# Substitutions in a nanobody against a bacterial kinase

The target was a bacterial kinase, or possibly one domain of it: MHIHLTRDSVAAGDDADAPHAGTATLPDGLDAPAALTALGLPRPRLPLIGGGLATWVVRAADGTPLAVLAQQWPRPRPLPAWQGPLDRLAGADGTVRLHVEYRRQLDPEAEYQRLLPG

The starting nanobody, numbered sequentially along its chain: QVQLVESGGGLVQAGGSLRLSCAASGFTFSISPMGWYRQAPGKQRELVAAIFSDGYTHYADFVKGRFTISRGNAKNTVYLQMNSLSVEDTAVYYCATNIFDRRTNDVYAYWGQGTQVTVSS

Backbone model:
């Protein structure tokens, strides 16, 4: 499965390299924590924020929130909208497109709860 | 330069066990995900198991508790304990890693040479 990934900038200096595009080829069938971790999420891909706290949301191409990440967490926390293997989100060209949205220092547990359906 | 060297393959009767090892060098092993893949003749290469730096493990559905992946960070080695082997497990088994490159933002895959596992009925 081919993956194209972008992320938000965290500061003006970081913005010079926006949209921080990168690619990967991963095996099919990985669960959400395994796939995101293999992509280097949250580490080492995401910049370290001073103070040790940062919150991010992984979104599919259509904007669907798939997972919450935090600099202070050891692993991504998948959201219920992530159904089955990541390769099911591939577009017509066979590429899965993801964007990692920066949520500054918002509480990642609160962000997770906000993004639950219902 | 990244090197991955598999060992421990061989011929085993159905119901038997094998333990594969993969010695790694040329990268920071302790922070890198490690995986075992396999390819049978005429089939696509498929994931068997993955282990991450924090100890999280992932197994393909066909494994169903028969295999266990582990890592020894002090020895830069990843292992695959394979139990209850069947003829369908006959394949070349490859060790692999994924490395994030900050300069390109890409993730690159690196592969070993493979070790043959043959299960006789």
């Amino acid at each position: 499965m081919h993956i194209h990934l972008t992320r938000d900038s965290v500061a003006a200096g970081d913005d010079a390299d926006a949209p921080h595009a990168g690619t990967a080829t991963l095996p099919d069938g990985l669960d959400a924590p395994a796939a995101l971790t293999a992509l280097g999420l949250p580490r080492p891909r995401l910049p370290l924020i001073g103070g040790g706290l940062a919150t991010w949301v992984v979104r599919a191409a259509d904007g669907t929130p798939l997972a919450v990440l935090a600099q202070q967490w050891p692993r991504p926390r998948p959201l219920p909208a992530w159904q089955g293997p990541l390769d099911r989100l591939a577009g017509a060209d066979g590429t899965v497109r993801l964007h990692v949205e920066y949520r500054r220092q918002l509480d990642p547990e609160a962000e997770y709860q906000r993004l639950l359906p219902g | 330069q990244v090197q991955l060297v598999e060992s421990g393959g061989g011929l085993v009767q159905a119901g038997g066990s094998l333990r594969l090892s993969c010695a790694a060098s040329g990268f920071t092993f302790s922070i890198s995900p490690m995986g075992w893949y396999r390819q049978a003749p005429g089939k696509q290469r498929e994931l068997v198991a993955a282990i991450f730096s924090d100890g999280y493990t992932h197994y393909a559905d066909f494994v169903k508790g028969r295999f266990t992946i582990s890592r020894g960070n002090a020895k830069n080695t990843v292992y695959l304990q394979m139990n209850s082997l069947s003829v369908e497990d006959t394949a070349v088994y490859y060790c692999a890693t994924n490395i994030f490159d900050r300069r390109t933002n890409d993730v690159y895959a690196y592969w070993g040479q493979g070790t043959q596992v043959t299960v006789s009925s």

Nothing here was measured; every structure and every effect on binding was a computed prediction.

## 1. Valine in place of His58, asparagine in place of Tyr108

The model suggested that this pair raised affinity. In the binder's CDR2, His58 had hydrogen-bonded to the backbone of target Gly29 and rested against Leu30 and Asp31 beside it. The smaller valine traded those contacts for a nonpolar one with target Ala34.

Binder position 108 had no consistent contact before or after, making valine the likelier contributor, though neither substitution was tested alone. Both entered the parent sequence.

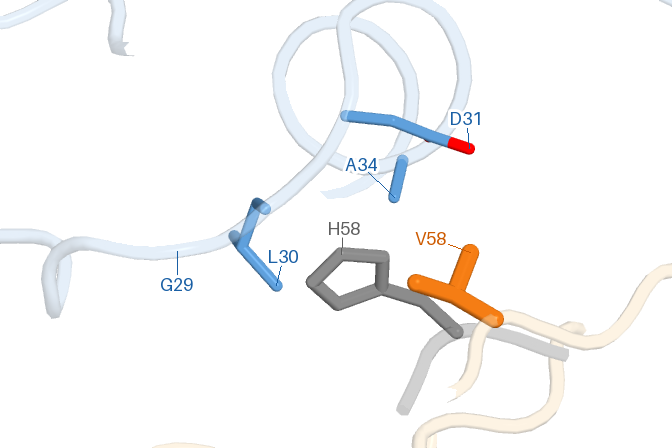
Valine (new side chain, orange) in place of binder His58 (old, gray), with target Gly29, Leu30, Asp31 and Ala34 in blue. Here and below, any dashes link polar atoms that lie close in one sampled model; the description keeps to bonds found in a majority of the models.

## 2. Asparagine in place of Tyr56, histidine in place of Asn105

With these substitutions, predicted affinity worsened sharply. Binder Tyr56 had hydrogen-bonded to target Asp31 and lain against target Pro33 and Arg75, while binder Asn105 had bonded through its backbone to Arg75. The variant could not be placed reliably, so its contacts were unknown. Losing tyrosine's reach was a plausible cause, but the histidine could have contributed.

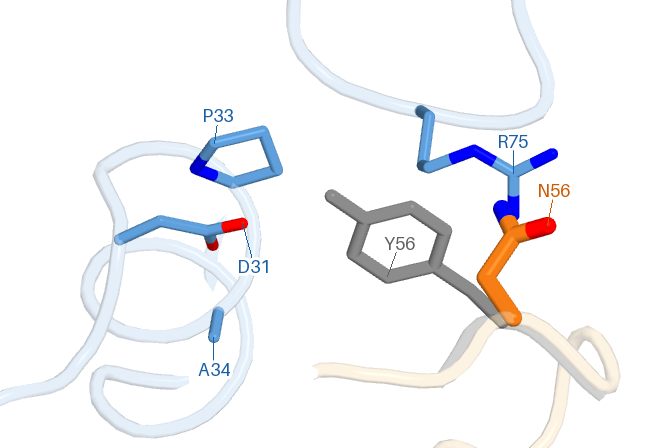
Asparagine in place of binder Tyr56, overlaid on the parent's pose near target Asp31, Pro33 and Arg75.

## 3. Methionine in place of Phe100, lysine in place of Arg102

This CDR3 variant showed reduced binding in the prediction. Methionine kept phenylalanine's contacts with target Pro44 and Arg45, but lysine only grazed Pro44, whose backbone had accepted a hydrogen bond from the binder's arginine. New contacts from binder Asp106 to target Thr23 and binder Val107 to target Thr25 did not compensate. The missing bond, the missing ring or both may have been responsible.

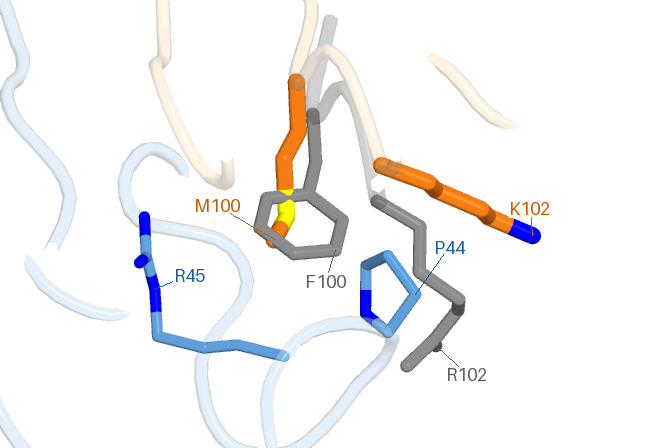
Methionine and lysine in place of binder Phe100 and Arg102, beside target Pro44 and Arg45.

## 4. Glutamine in place of Phe100

In terms of predicted binding, glutamine was a large step backward from the parent sequence. It made no lasting contact where the ring had covered target Pro44 and Arg45, and the nanobody changed position. Binder Phe52 left target Ala34 and Thr37, binder Tyr37 moved from target Pro27 to Ala34, and binder Gln44 met target Gly29 and Leu30. A flexible polar amide apparently could not anchor the loop as the ring had.

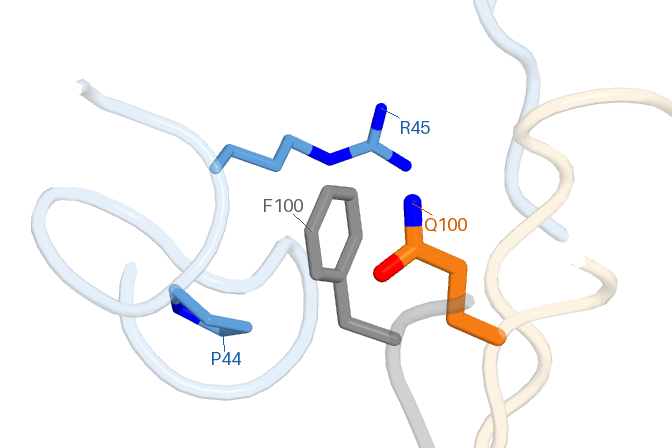
Glutamine in place of binder Phe100, with target Pro44 and Arg45.

## 5. Arginine in place of both Tyr56 and Val58

With both arginines, the nanobody was expected to hold the target far more weakly. Tyrosine had engaged target Asp31, Pro33 and Arg75, and valine target Ala34, but no trustworthy arrangement emerged for the variant. Although target Asp31 offered a negative charge, two long cations may have crowded this patch or been repelled by target Arg75.

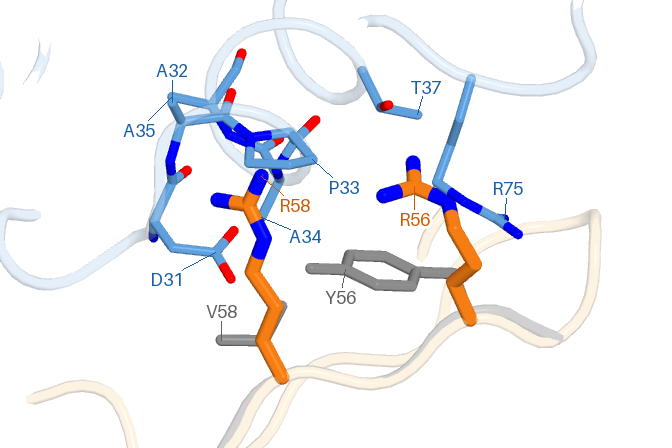
Arginines in place of binder Tyr56 and Val58, superimposed on the parent's pose near target Asp31, Pro33, Ala34 and Arg75.

## 6. Isoleucine in place of Arg102, leucine in place of Val107

The model put affinity far below that of the parent sequence and gave no dependable complex. Binder Arg102 had bonded to the backbone of target Pro44, which an isoleucine side chain cannot do. Binder Val107 had paired backbones with target Thr23 while fitting against target Ala24 and Leu39. Leucine is bulkier and favors extended strands less than valine, so either substitution could have hurt.

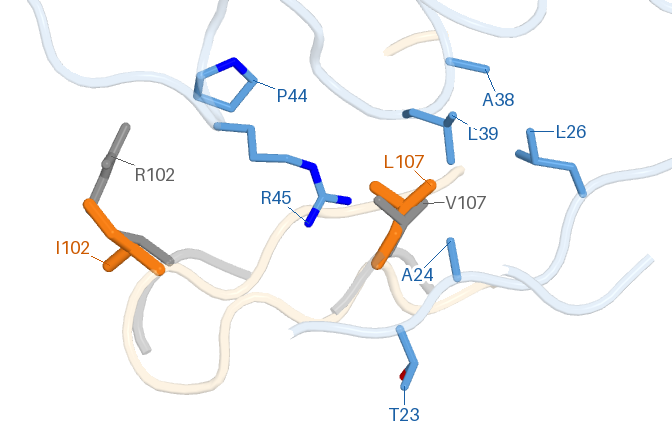
Leucine and isoleucine in place of binder Val107 and Arg102, with target Thr23, Ala24, Leu39 and Pro44.

## 7. Isoleucine in place of Asn98, arginine in place of Phe100

Computed affinity worsened with this pair. Binder Asn98 had only brushed the target, whereas isoleucine settled against target Leu26, Pro27 and Ala38. Binder Val107 and Ala109 also gained backbone bonds to target Thr25.

However, the new arginine kept only target Pro44, losing the like-charged Arg45, and binder Val107 lost target Leu39. A cost at position 100 may have masked useful packing at 98.

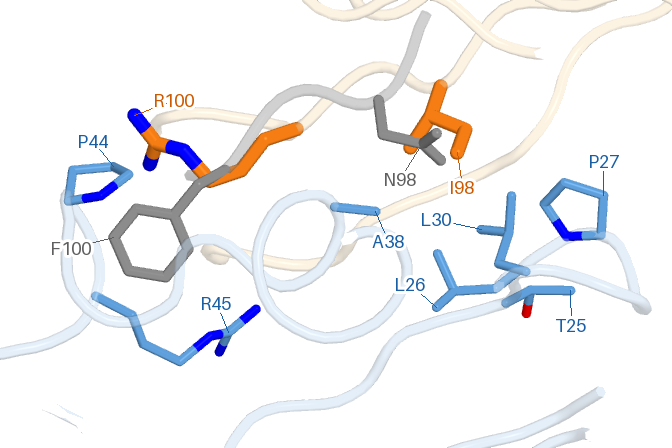
Isoleucine and arginine in place of binder Asn98 and Phe100, with target Leu26, Pro27, Ala38, Pro44 and Arg45.

## 8. Serine in place of Phe52, lysine in place of Tyr56

The variant showed greatly reduced binding in the model. Binder Phe52 had covered Ala34 and Thr37 on the target helix, next to the contacts of binder Tyr56 with target Asp31, Pro33 and Arg75. With both rings gone, the nanobody's placement was uncertain. A small polar residue and a flexible charged one probably offered too little surface to fit the helix.

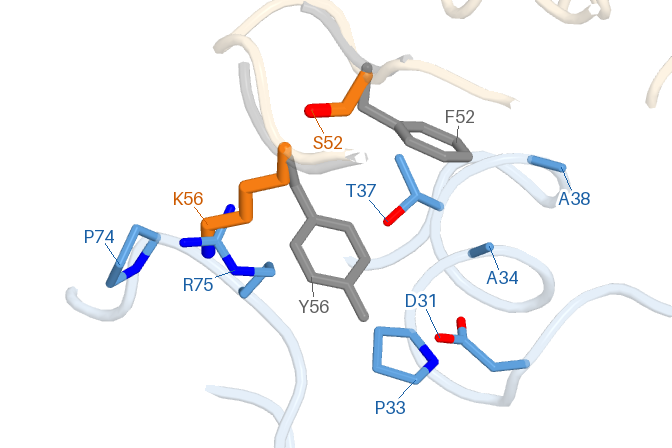
Lysine and serine in place of binder Tyr56 and Phe52, laid onto the parent's pose near target Asp31, Ala34, Thr37 and Arg75.

## 9. Leucine in place of Phe100

For predicted binding, leucine was a step backward. It touched target Pro44 and Arg45 just as phenylalanine had, so the contacts alone did not explain the loss. A flat aromatic face may suit proline and arginine better than a branched aliphatic group does, in which case hydrophobicity was only part of the requirement.

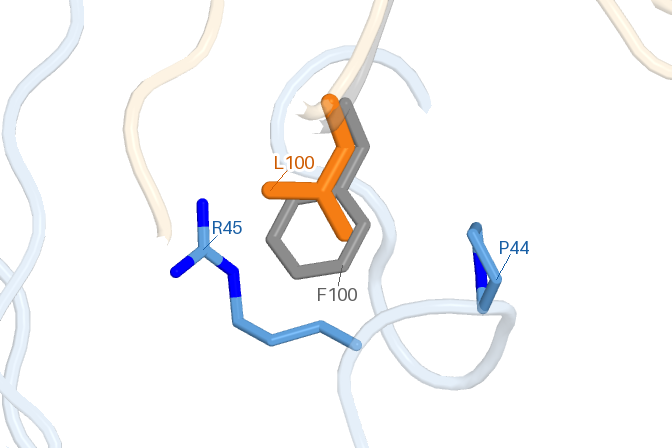
Leucine in place of binder Phe100, next to target Pro44 and Arg45.

## 10. Asparagine in place of Phe52, histidine in place of Ala109

Adopting these two was predicted to loosen the hold on the target greatly, and no convincing binding geometry was found. Asparagine put a polar amide where the ring had met target Ala34 and Thr37. Histidine added bulk where alanine had skimmed target Thr25. Lost helix packing was a reasonable explanation, though the two effects could not be separated.

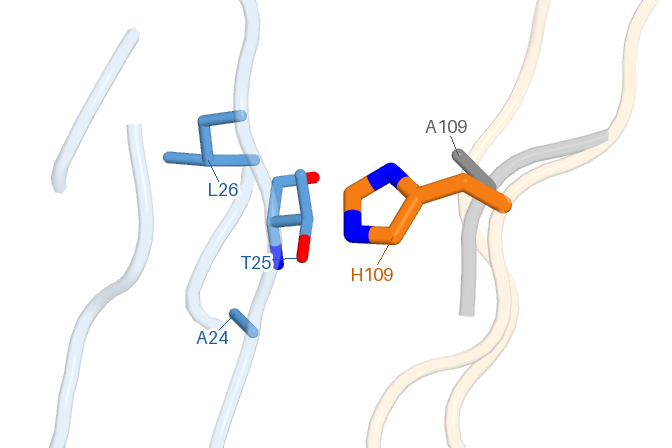
Histidine in place of binder Ala109, overlaid on the parent's pose beside target Ala24, Thr25 and Leu26.

## 11. Valine in place of Asn98

The model suggested that valine left affinity higher than before. Asparagine had made only glancing contact with target Thr25, Leu26 and Ala38. Valine nestled against target Pro27 and Ala38, and the binder's framework Tyr37 gained a hydrogen bond to the backbone of target Asp28.

A compact hydrophobic group probably suited this nonpolar patch better than an amide needing polar partners. Val98 joined the parent sequence.

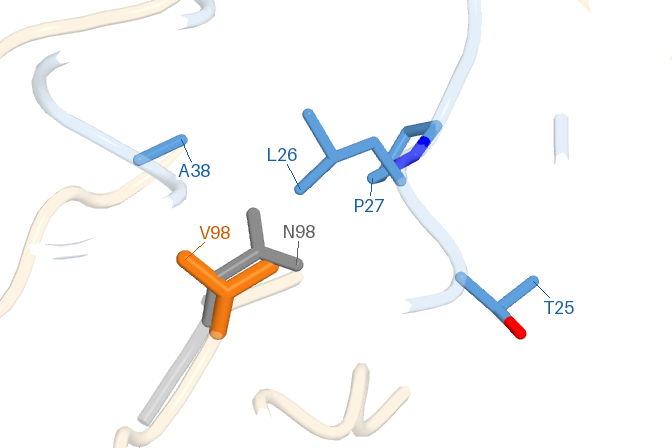
Valine in place of binder Asn98, with target Thr25, Leu26, Pro27 and Ala38.

## 12. Tyrosine in place of Phe100

With tyrosine, predicted affinity was roughly maintained. The ring still lay against target Pro44 and Arg45, supporting the idea of an aromatic preference here. Binder Val107 gained a backbone bond to target Thr25 and binder Ala109 reached target Pro27, without evident net benefit. The parent sequence kept Phe100.

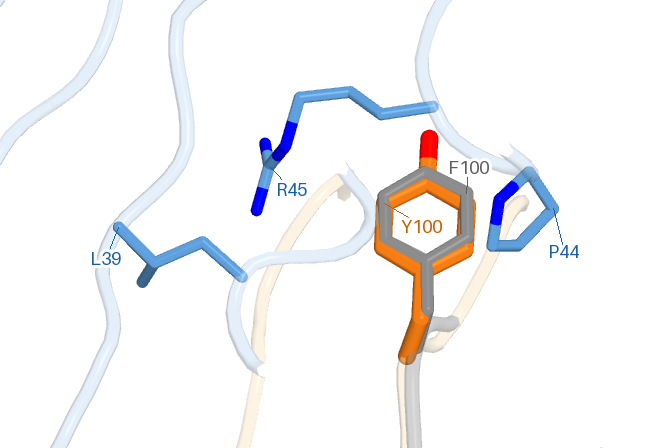
Tyrosine in place of binder Phe100, near target Leu39, Pro44 and Arg45.

## 13. Glycine in place of Tyr56, tyrosine in place of Phe100

This variant showed much weaker modelled binding. Binder Tyr100 retained target Pro44 and Arg45, but glycine lost the hydrogen bond to target Asp31 and the contact with target Arg75. The nanobody shifted, breaking the salt bridge from binder Asp54 to Arg75 and the bond from binder Tyr37 to target Asp28. Since Tyr100 alone had been about neutral, removing the side chain at 56 was the likely cause.

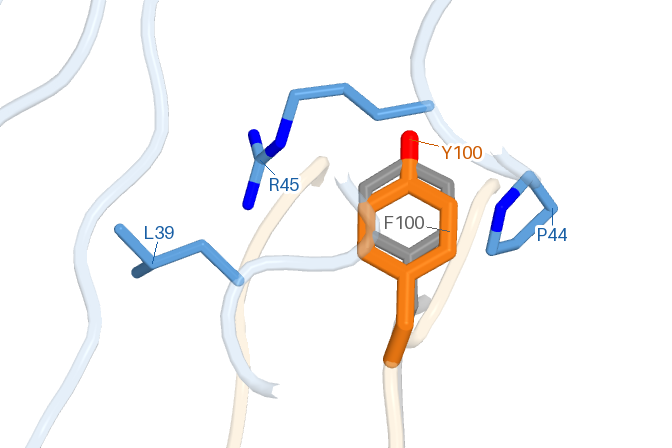
Tyrosine in place of binder Phe100 in the double variant, with target Leu39, Pro44 and Arg45.

## 14. Asparagine in place of Tyr56, glutamine in place of Ala109

In predicted binding, this pair fell behind the parent sequence. Asparagine lost the bond to target Asp31 and scarcely reached target Arg75. Glutamine went beyond alanine's faint contact, bonding to the backbone of target Thr25 and lying against that residue and target Pro27. Those additions may have softened the loss of tyrosine, but glutamine was never tested alone.

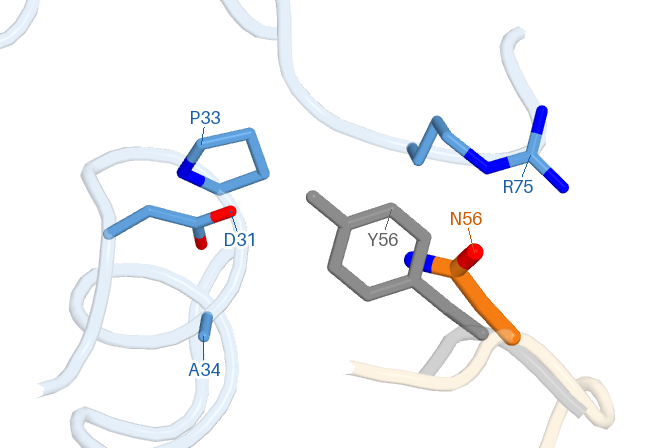
Asparagine in place of binder Tyr56, with target Asp31, Pro33, Ala34 and Arg75.

## 15. Tyrosine in place of Ala50, histidine in place of Phe52

With this pair, the target was expected to be held more weakly. Alanine had just brushed target Leu30, and its replacement reached target Ala34. Histidine hydrogen-bonded to target Thr37 but gave up phenylalanine's contacts with target Ala34 and Ala38.

Binder Tyr37, Leu47 and Tyr56 also lost their links to target Asp28, Gly29 and Asp31, respectively. One new hydrogen bond apparently did not repay the disturbance along that loop.

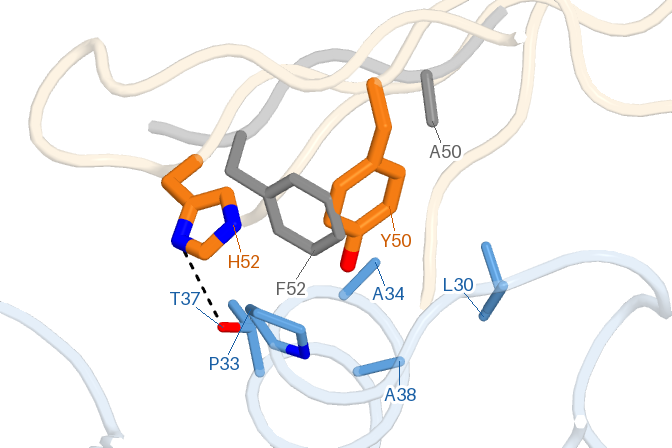
Histidine and tyrosine in place of binder Phe52 and Ala50, with target Leu30, Ala34, Thr37 and Ala38.

## 16. Tyrosine in place of Val58, serine in place of Val98

The model indicated much lower affinity. Where binder Val58 had made only light contacts, tyrosine bonded to the backbone of target Gly29 and spread along the loop to Asp31. Serine, however, lost target Pro27 and Ala38 and merely grazed Leu26, while binder Trp111 also left Pro27. Stripping that nonpolar patch probably hurt, and a ring at 58 may have been unwelcome despite its contacts.

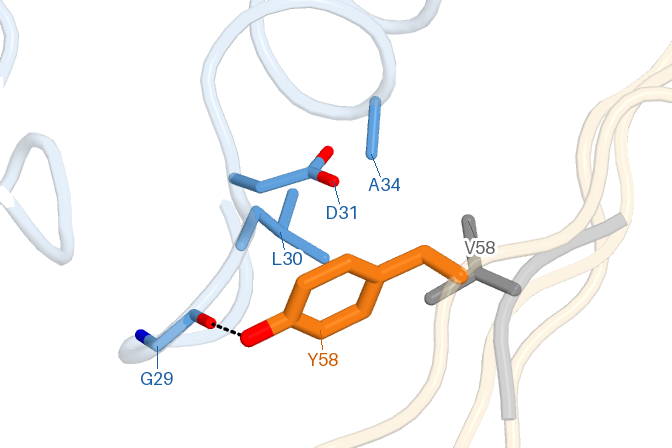
Tyrosine in place of binder Val58, beside target Gly29, Leu30, Asp31 and Ala34.

## 17. Isoleucine in place of Phe52, serine in place of Asp101

Predicted affinity improved with these substitutions. Isoleucine kept target Ala34 and Thr37 while releasing Ala38, and binder Asp54 gained contact with target Pro74. Neither residue at binder position 101 engaged the target consistently.

The smaller hydrophobe may have let CDR2 seat better, or removing a charge may have helped CDR3 indirectly. Both substitutions were carried into the parent sequence.

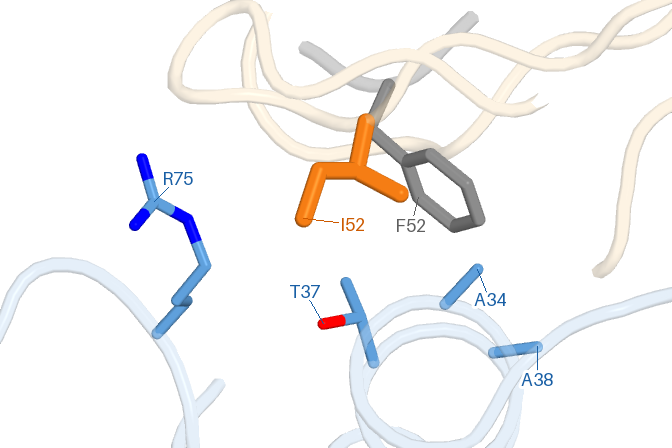
Isoleucine in place of binder Phe52, with target Ala34, Thr37, Ala38 and Arg75.

## 18. Leucine in place of Ile52, phenylalanine in place of Tyr56

For computed binding, this pair was a major step backward. Leucine kept target Thr37 but lost Ala34. Phenylalanine, lacking the hydroxyl that had bonded to target Asp31, lost both that residue and target Pro33 and retained only Arg75. Binder Asp54 also parted from target Pro74. Although both substitutions were conservative, the branching at 52, the hydroxyl at 56 or both seemed to matter.

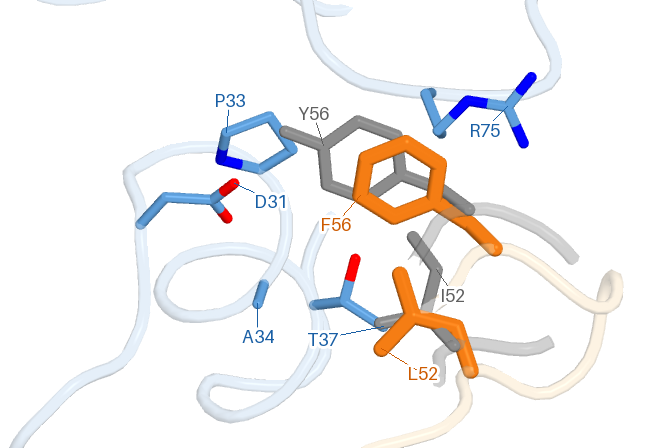
Phenylalanine and leucine in place of binder Tyr56 and Ile52, with target Asp31, Pro33, Ala34, Thr37 and Arg75.

## 19. Phenylalanine in place of Ile52, histidine in place of Val58

Restoring these two starting residues was predicted to weaken the hold on the target greatly. Phenylalanine touched target Ala34 and Thr37 as isoleucine had. Histidine kept valine's contact with target Asp31 and added hydrogen bonds to it and to the backbone of target Gly29.

Meanwhile, binder Asp54 lost target Pro74, and binder Tyr56 lost its packing against Asp31. The larger residues may have spoiled their neighbors' fit, though the contacts did not fully explain so large a drop.

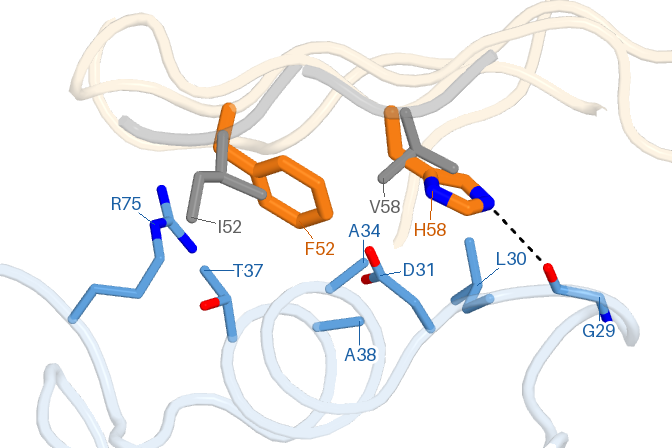
Phenylalanine and histidine in place of binder Ile52 and Val58, with target Gly29, Asp31, Ala34 and Thr37.

## The final design and what the target wanted

The best design overall was variant 17: QVQLVESGGGLVQAGGSLRLSCAASGFTFSISPMGWYRQAPGKQRELVAAIISDGYTVYADFVKGRFTISRGNAKNTVYLQMNSLSVEDTAVYYCATVIFSRRTNDVNAYWGQGTQVTVSS

It carried Ile52, Val58, Val98, Ser101 and Asn108. Its predicted binding was far better than that of the starting nanobody, and its interface was modelled with confidence.

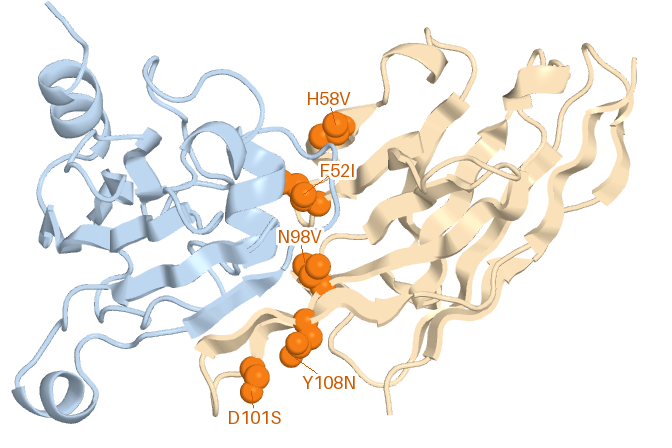
The final complex, with the target pale blue, the binder pale orange and side chains that differ from the start as orange spheres.

In CDR2, the predictions favored compact, beta-branched hydrophobes around a tyrosine: binder Ile52 on target Ala34 and Thr37, binder Val58 beside target Asp31, and binder Tyr56 bonding to Asp31 while resting on target Pro33 and Arg75. Binder Asp54 added a salt bridge to that arginine. Every variant lacking Tyr56 fared worse, although each carried a second substitution.

In CDR3, they favored valine at 98 against target Ala38, and phenylalanine or tyrosine at 100 against target Pro44 and Arg45. Both preferences were supported by single substitutions. The final design also kept hydrogen bonds from binder Arg102 and Asn105 to that same target loop, and from binder Asp106 and Val107 to target Thr23. Framework Tyr37, Leu47 and Trp111 covered the target from Pro27 to Gly29.

The predictions argued against nonaromatic residues at binder position 100 and, less directly, against polar residues at 52, bulky ones at 58 and any loss of the tyrosine at 56. Extra hydrogen bonds did not rescue variants that gave up close packing elsewhere.